# Editing a nanobody against organic hydroperoxide resistance protein

A glutamate projects from a helix of organic hydroperoxide resistance protein from leotiomyceta, flanked by basic residues and a small nonpolar patch. This helix and the neighbouring strand form the site for a 126-residue nanobody. All structures and binding effects here are computed from models rather than measured.

Target sequence: MAKALGGQGDVGKTNPEELFAAGYGACFQSAMNASAISLKIKMPEREEDSVVETTVHLVGDMKKLDMGIRVDMKVKVKGLERNQLEKVVAKAKEVCPYSRATKGNVTTNIEVVHG

Starting nanobody: EVQLVESGGGLVQPGGSLRLSCAASGRTSGIDLMAWFRQAPGQEREFVAGIRVEINIILYADSVRGRFTNSRDNSKNTLYLQMNSLRAEDTAVYYCAATRNYKHGALGAQETYDYWGQGTLVTVSS

Modelled complex:
Amino acid sequence: MAKALGGQGDVGKTNPEELFAAGYGACFQSAMNASAISLKIKMPEREEDSVVETTVHLVGDMKKLDMGIRVDMKVKVKGLERNQLEKVVAKAKEVCPYSRATKGNVTTNIEVVHG
Amino acid sequence: EVQLVESGGGLVQPGGSLRLSCAASGRTSGIDLMAWFRQAPGQEREFVAGIRVEINIILYADSVRGRFTNSRDNSKNTLYLQMNSLRAEDTAVYYCAATRNYKHGALGAQETYDYWGQGTLVTVSS
């Protein structure tokens, strides 16, 4: 379950960057949960203790119509040591469909924040 | 076989900023984890920030999170540490560290890293 709406104040608008951020964040949270099970690492039971904050930035040169996106994520998971969380996030990046779809084309920066 | 050279250290007042650079040279292929450590006089070397190179997973020590930014330039073998809102307790020699083929280990443990720079001194004093 994900709380990764980058533009949460704009719910109901058709901003493409916010829609991509919401989808990616939700996908990434699910991938983390699956990855943690595979790694035998226990994720917190409370939803508010596992948060993926996702922001999508439009990048490039709009005057030349040479535009792309950059994704920045902050992963905040309480109750995990930094090394455990890094393992979960690294595995999640390998298996998340959005990460796989954007590989090689979209810069994605993931900050691991431990609780 | 891998050389790491830090630069950018100096004297700065509390609240100030510095940007450290770590240039990697030599046989750099396969380096997949780089980090900054620091050591104040009489203290053990401590982890500051790390980055999983190529997959861009970034970690910070709690004491610097929100004030320091760890980054790399695209496709460059140079690691940067932007240090803002500096405090007296940030005074230390800052070391760049790297390893290749990282599989396991603690990201904050010195033993994880095979290659080390000679360090750059940061002094925060009024």

Numbering runs sequentially along each chain, with no antibody scheme. Initially, the nanobody's CDR2 loop pairs backbone to backbone with target I110 and V112, while its R52 forms a salt bridge with that glutamate, E86. Every edit is in the nanobody, and each mutant is compared with the baseline, the best design so far.

## I58F

What does phenylalanine do at CDR2 position 58? The modelled interaction gets stronger, and I58F enters the baseline. Backbone hydrogen bonds to target I110 and V112 persist, and the ring now rests against target N109, probably covering the strand better than isoleucine.

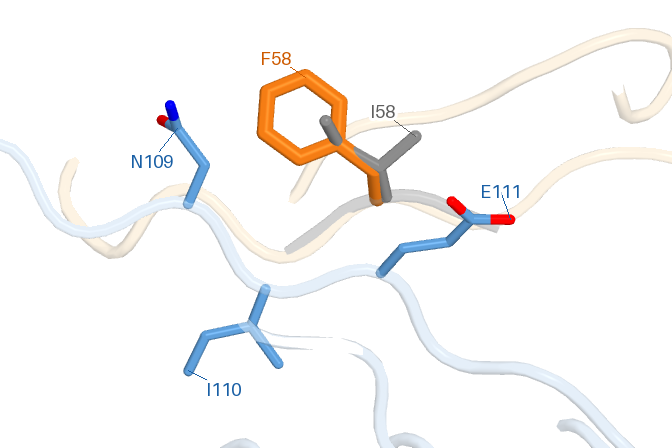
I58F beside target N109, I110 and E111, with the old side chain gray, the new one orange and target residues blue. The close-ups each come from a single predicted structure, whose polar contacts are dashed; the text counts only contacts that most of the models share.

## R52K and L107W

How does lysine in CDR2 fare alongside tryptophan in CDR3? This mutant is a poorer predicted binder. K52 keeps the salt bridge to target E86, and W107 lies against E86 as leucine did, so the contacts leave the decline unexplained.

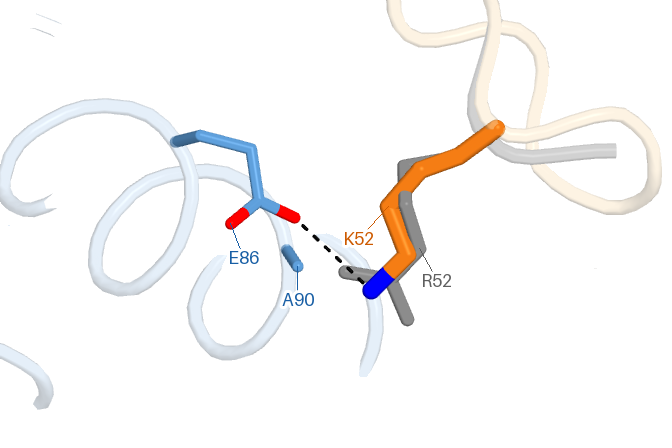
R52K with target E86 and A90.

## I55H and H104Y

What follows from histidine at CDR2 position 55 and tyrosine at CDR3 position 104? Predicted binding holds about level, and the baseline stays. H55 keeps isoleucine's contacts with target A90 and K93 and adds a hydrogen bond to E94. Y104 grazes target K87, where histidine had no lasting contact.

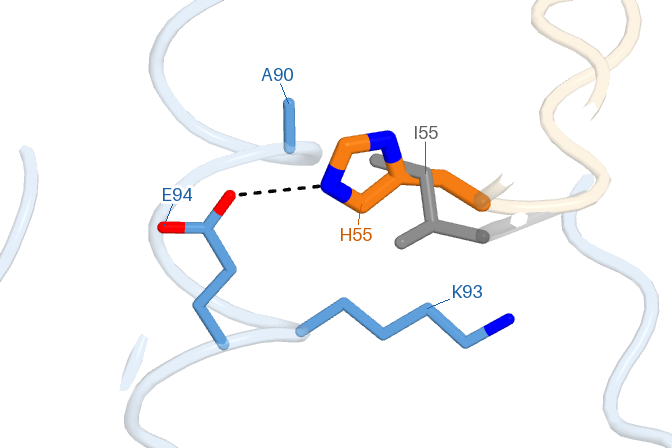
I55H with target A90, K93 and E94.

## L59P and L107A

What happens when these leucines become proline and alanine? The modelled interaction gets far weaker, with no reliable placement of the nanobody. L59 lay against target R82 and V112, and L107 against E86. Proline may distort the paired CDR2 backbone, though alanine's shorter reach could also contribute.

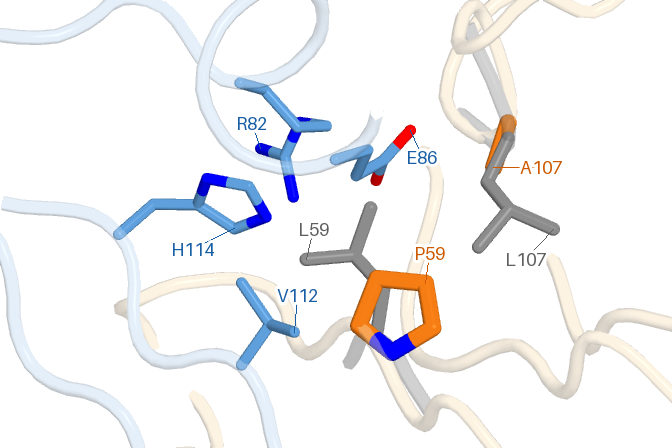
L59P and L107A near target R82, E86 and V112.

## I55V

Does trimming one carbon from position 55 matter? The mutant is a poorer predicted binder. Valine keeps the packing and backbone hydrogen bond with target K93 but appears too short to reach A90.

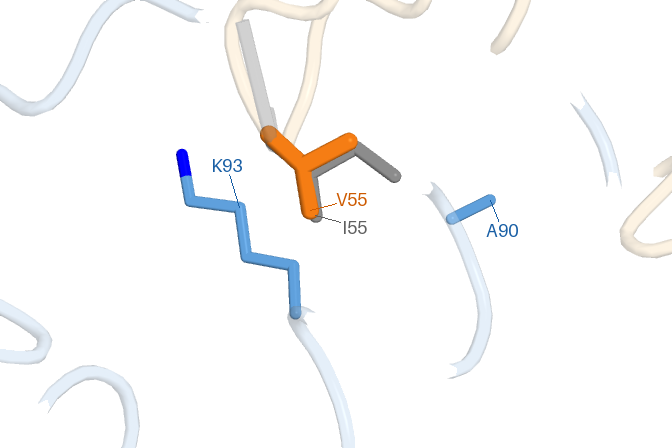
I55V with target A90 and K93.

## R52Y and F58V

How do tyrosine at 52 and valine at 58 compare with the baseline? Predicted binding is much weaker, and the pose becomes uncertain. Tyrosine cannot reproduce the salt bridge to target E86, and valine lacks the ring that covered N109. Either could be responsible.

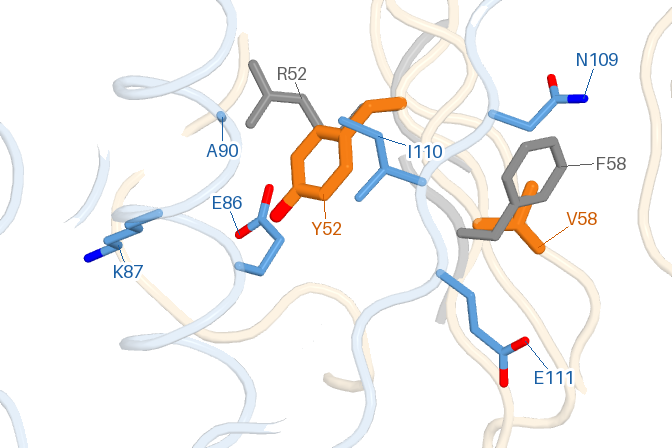
R52Y and F58V laid onto the earlier pose, near target E86 and N109.

## I55D

What does aspartate do beside target K93? The modelled interaction weakens. D55 keeps the backbone hydrogen bond to K93 but forms no salt bridge and, like valine, loses target A90. Nanobody R52 also loses its salt bridge to target E86.

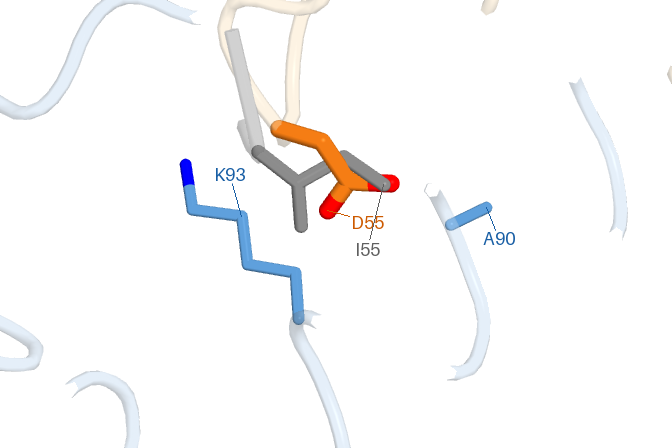
I55D with target A90 and K93.

## H104Y and L107D

What comes of combining tyrosine and aspartate in CDR3? The result is a better predicted binder, and both edits join the baseline. Y104 now lies along target N83, E86, K87 and A90. D107 trades leucine's packing on E86 for a salt bridge with target R82, despite E86's nearby negative charge.

Meanwhile, nanobody R52 loses its salt bridge and I55 leaves target A90. Tyrosine barely reached the helix when paired with I55H, so its fit seems to depend on its neighbours.

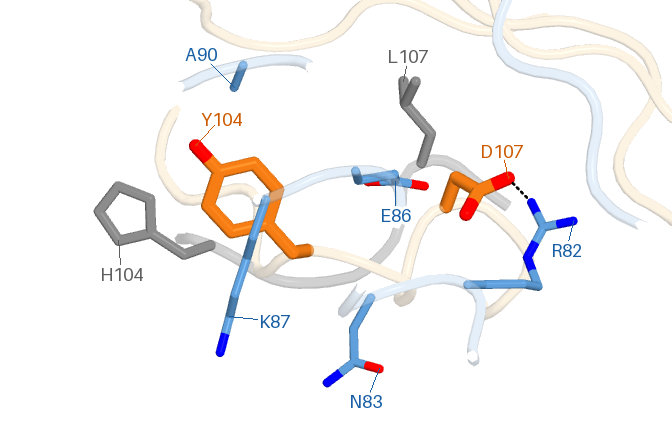
H104Y and L107D near target R82, N83, E86, K87 and A90, with the old binder laid onto the new pose.

## I55H and L59M

How does histidine at 55 fare with methionine at 59? The modelled interaction gets weaker. H55 gains a hydrogen bond to target E94, but M59 only brushes E86 and V112, where leucine packed. Nanobody F58 and Y102 also lose packing, so a looser overall fit may be the cause.

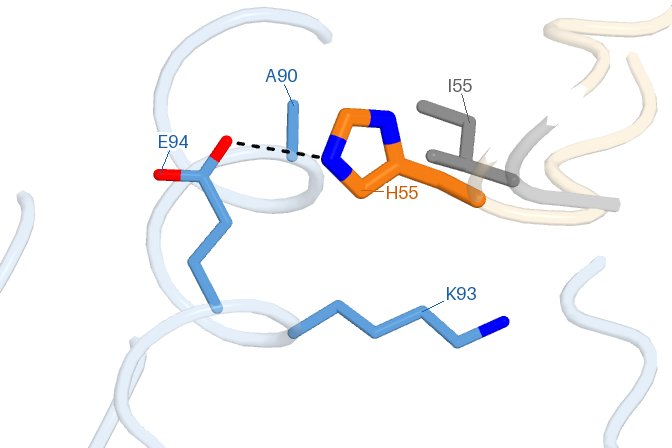
I55H with target A90, K93 and E94.

## R52I and I55H

And what if that histidine comes with isoleucine at 52? Predicted binding strengthens, and the baseline takes both edits. R52 no longer held the target, while I52 lightly touches E86. H55 adds packing against target A90 and E94, although nanobody E54 now sits near the like-charged E94. Histidine's mixed results prevent crediting it alone.

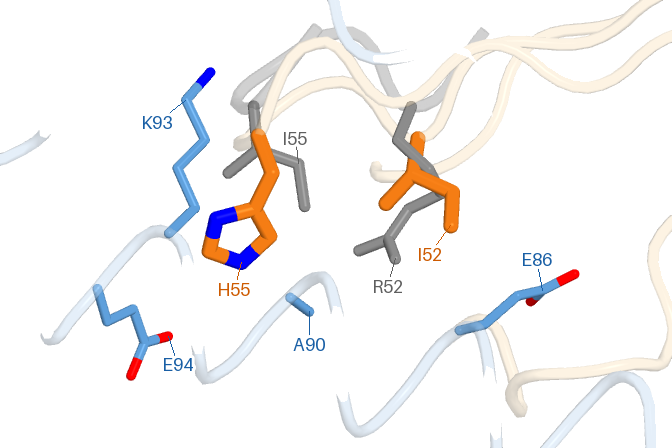
R52I and I55H with target E86, A90, K93 and E94.

## F58G and Y104K

What happens when these aromatic residues become glycine and lysine? This is a far poorer predicted binder, with no dependable pose. The edits remove the rings covering target N109 and I110 on the strand and N83 through A90 on the helix. Their separate costs are unknown.

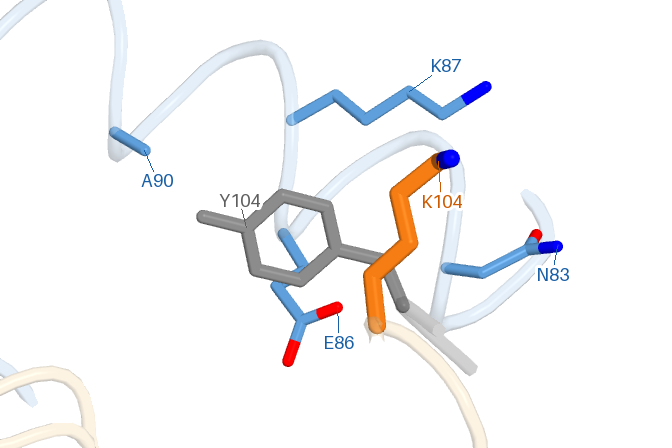
Y104K with target N83, E86, K87 and A90.

## I57T and Y104F

What is the effect of adding a hydroxyl at CDR2 position 57 and removing one at 104? The modelled interaction weakens sharply, and no trustworthy pose emerges. I57 sat against target V89, A90 and V112, a nonpolar patch that plausibly suits threonine less. Tyrosine's hydroxyl may matter too.

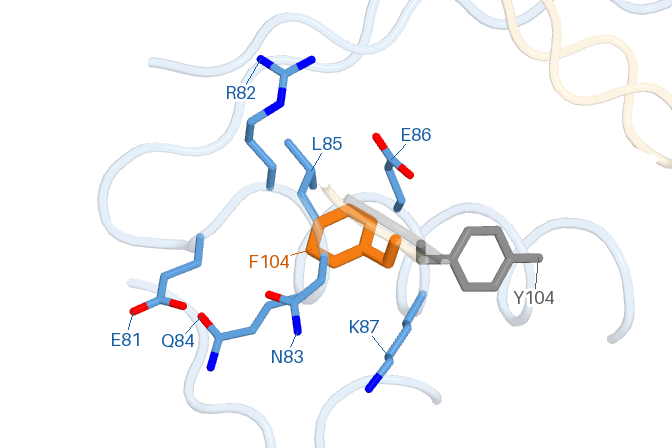
Y104F laid onto the earlier pose, near target N83, E86 and K87.

## G105D

How does aspartate compare with glycine at CDR3 position 105? The mutant is a much poorer predicted binder. The backbone hydrogen bond moves from target E86 to N83, and nanobody R65 loses its salt bridge with target E111. Added bulk and negative charge near E86 probably displace the loop.

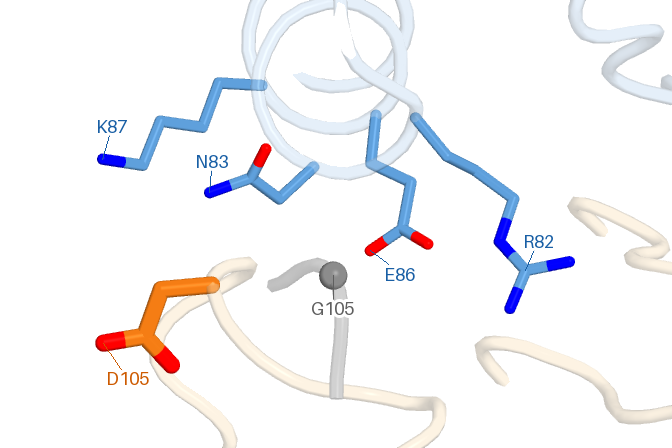
G105D with target R82, N83, E86 and K87.

## I52T and Y102R

What do threonine at 52 and arginine at CDR3 position 102 bring? The modelled interaction gets far weaker. T52 packs against target E86, and R102 replaces tyrosine's hydrogen bond to E86 with a salt bridge. However, nanobody Y104 loses target N83, E86 and K87, which may outweigh the new charge pair.

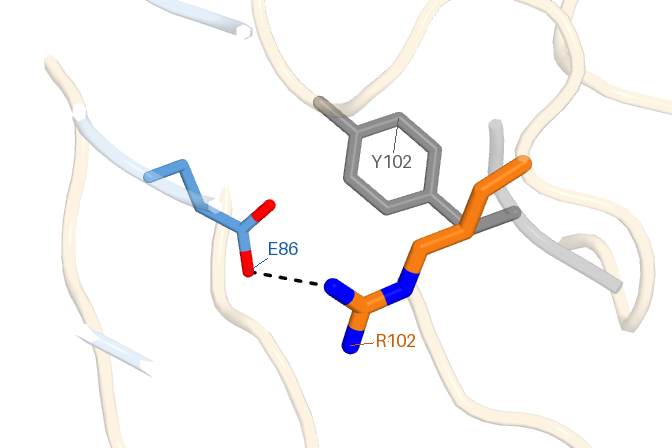
Y102R with target E86.

## L59M and K103E

How does methionine at 59 fare with a charge reversal in CDR3? The pair makes a better predicted binder and passes into the baseline. M59 keeps target V112 but gives up E86, and neither lysine nor glutamate at 103 steadily touches the target. These contacts do not explain the gain, and L59M was earlier part of a poorer pair.

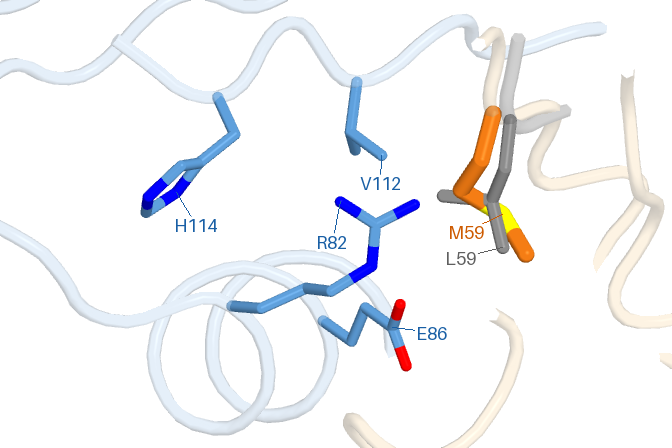
L59M with target R82, E86 and V112.

## N56R and F58W

What follows from larger CDR2 side chains along the strand? Predicted binding weakens, although backbone pairing survives. R56 exchanges asparagine's hydrogen bond to target N109 for packing on T107 and N109. W58 hydrogen-bonds to N109 and shifts its packing from E111 to I110. Neither edit's effect is isolated.

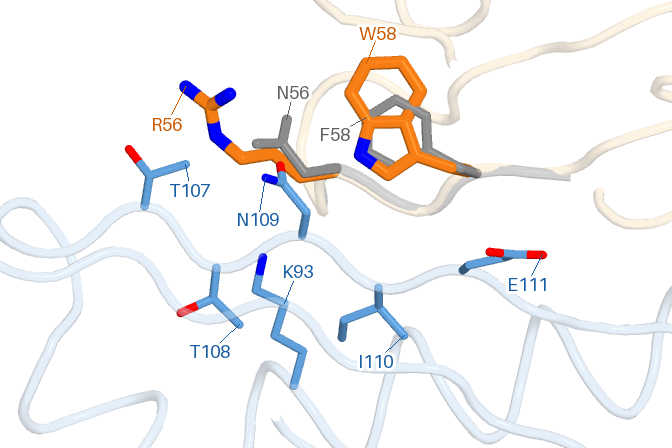
N56R and F58W with target T107, N109, I110 and E111.

## I52S

What does serine do at position 52? The modelled interaction becomes much weaker. Isoleucine by now packs against target E86, whereas serine makes no lasting contact, suggesting that nonpolar bulk helps fill this space.

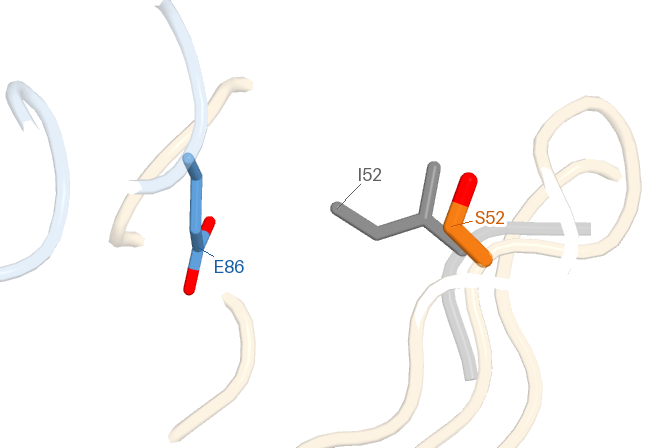
I52S with target E86.

## What this target wants from a binder

The best design carries R52I, I55H, I58F, L59M, K103E, H104Y and L107D. It is a far better predicted binder than the starting nanobody, with a confidently modelled interface.

Final nanobody: EVQLVESGGGLVQPGGSLRLSCAASGRTSGIDLMAWFRQAPGQEREFVAGIIVEHNIFMYADSVRGRFTNSRDNSKNTLYLQMNSLRAEDTAVYYCAATRNYEYGADGAQETYDYWGQGTLVTVSS

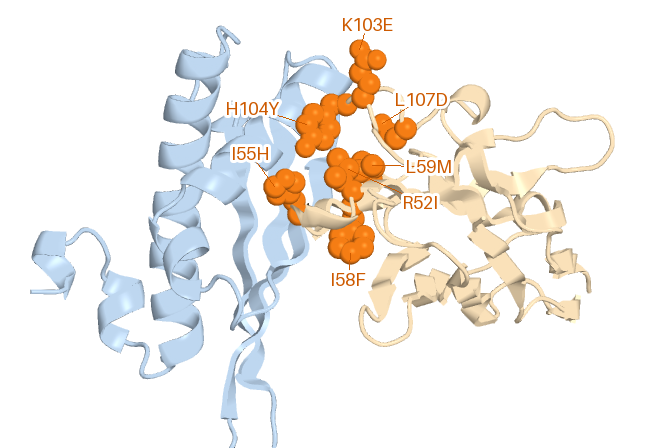
The final complex, with the target pale blue, the nanobody pale orange and side chains that differ from the start as orange spheres.

Along the strand, the predictions favor backbone pairing through nanobody N56 and F58, with phenylalanine covering target N109 and E111. Nonpolar I57 meets target V89, A90 and V112, and M59 adds to the cover on V112. Framework Y60 and R65 engage target E111.

Along the helix, they favor surrounding target E86 with nanobody I52, a hydrogen-bonding Y102, the ring of Y104 and the backbone of G105, without needing a salt bridge to it. In this setting, nanobody H55 reaches target A90 and E94, and acidic D107 pairs with target R82.

The clearest things to avoid are serine at 52, valine or aspartate at 55, and aspartate at 105. Proline at 59, threonine at 57 and loss of the ring at 58 or 104 are also suspect, though they appear only in paired edits.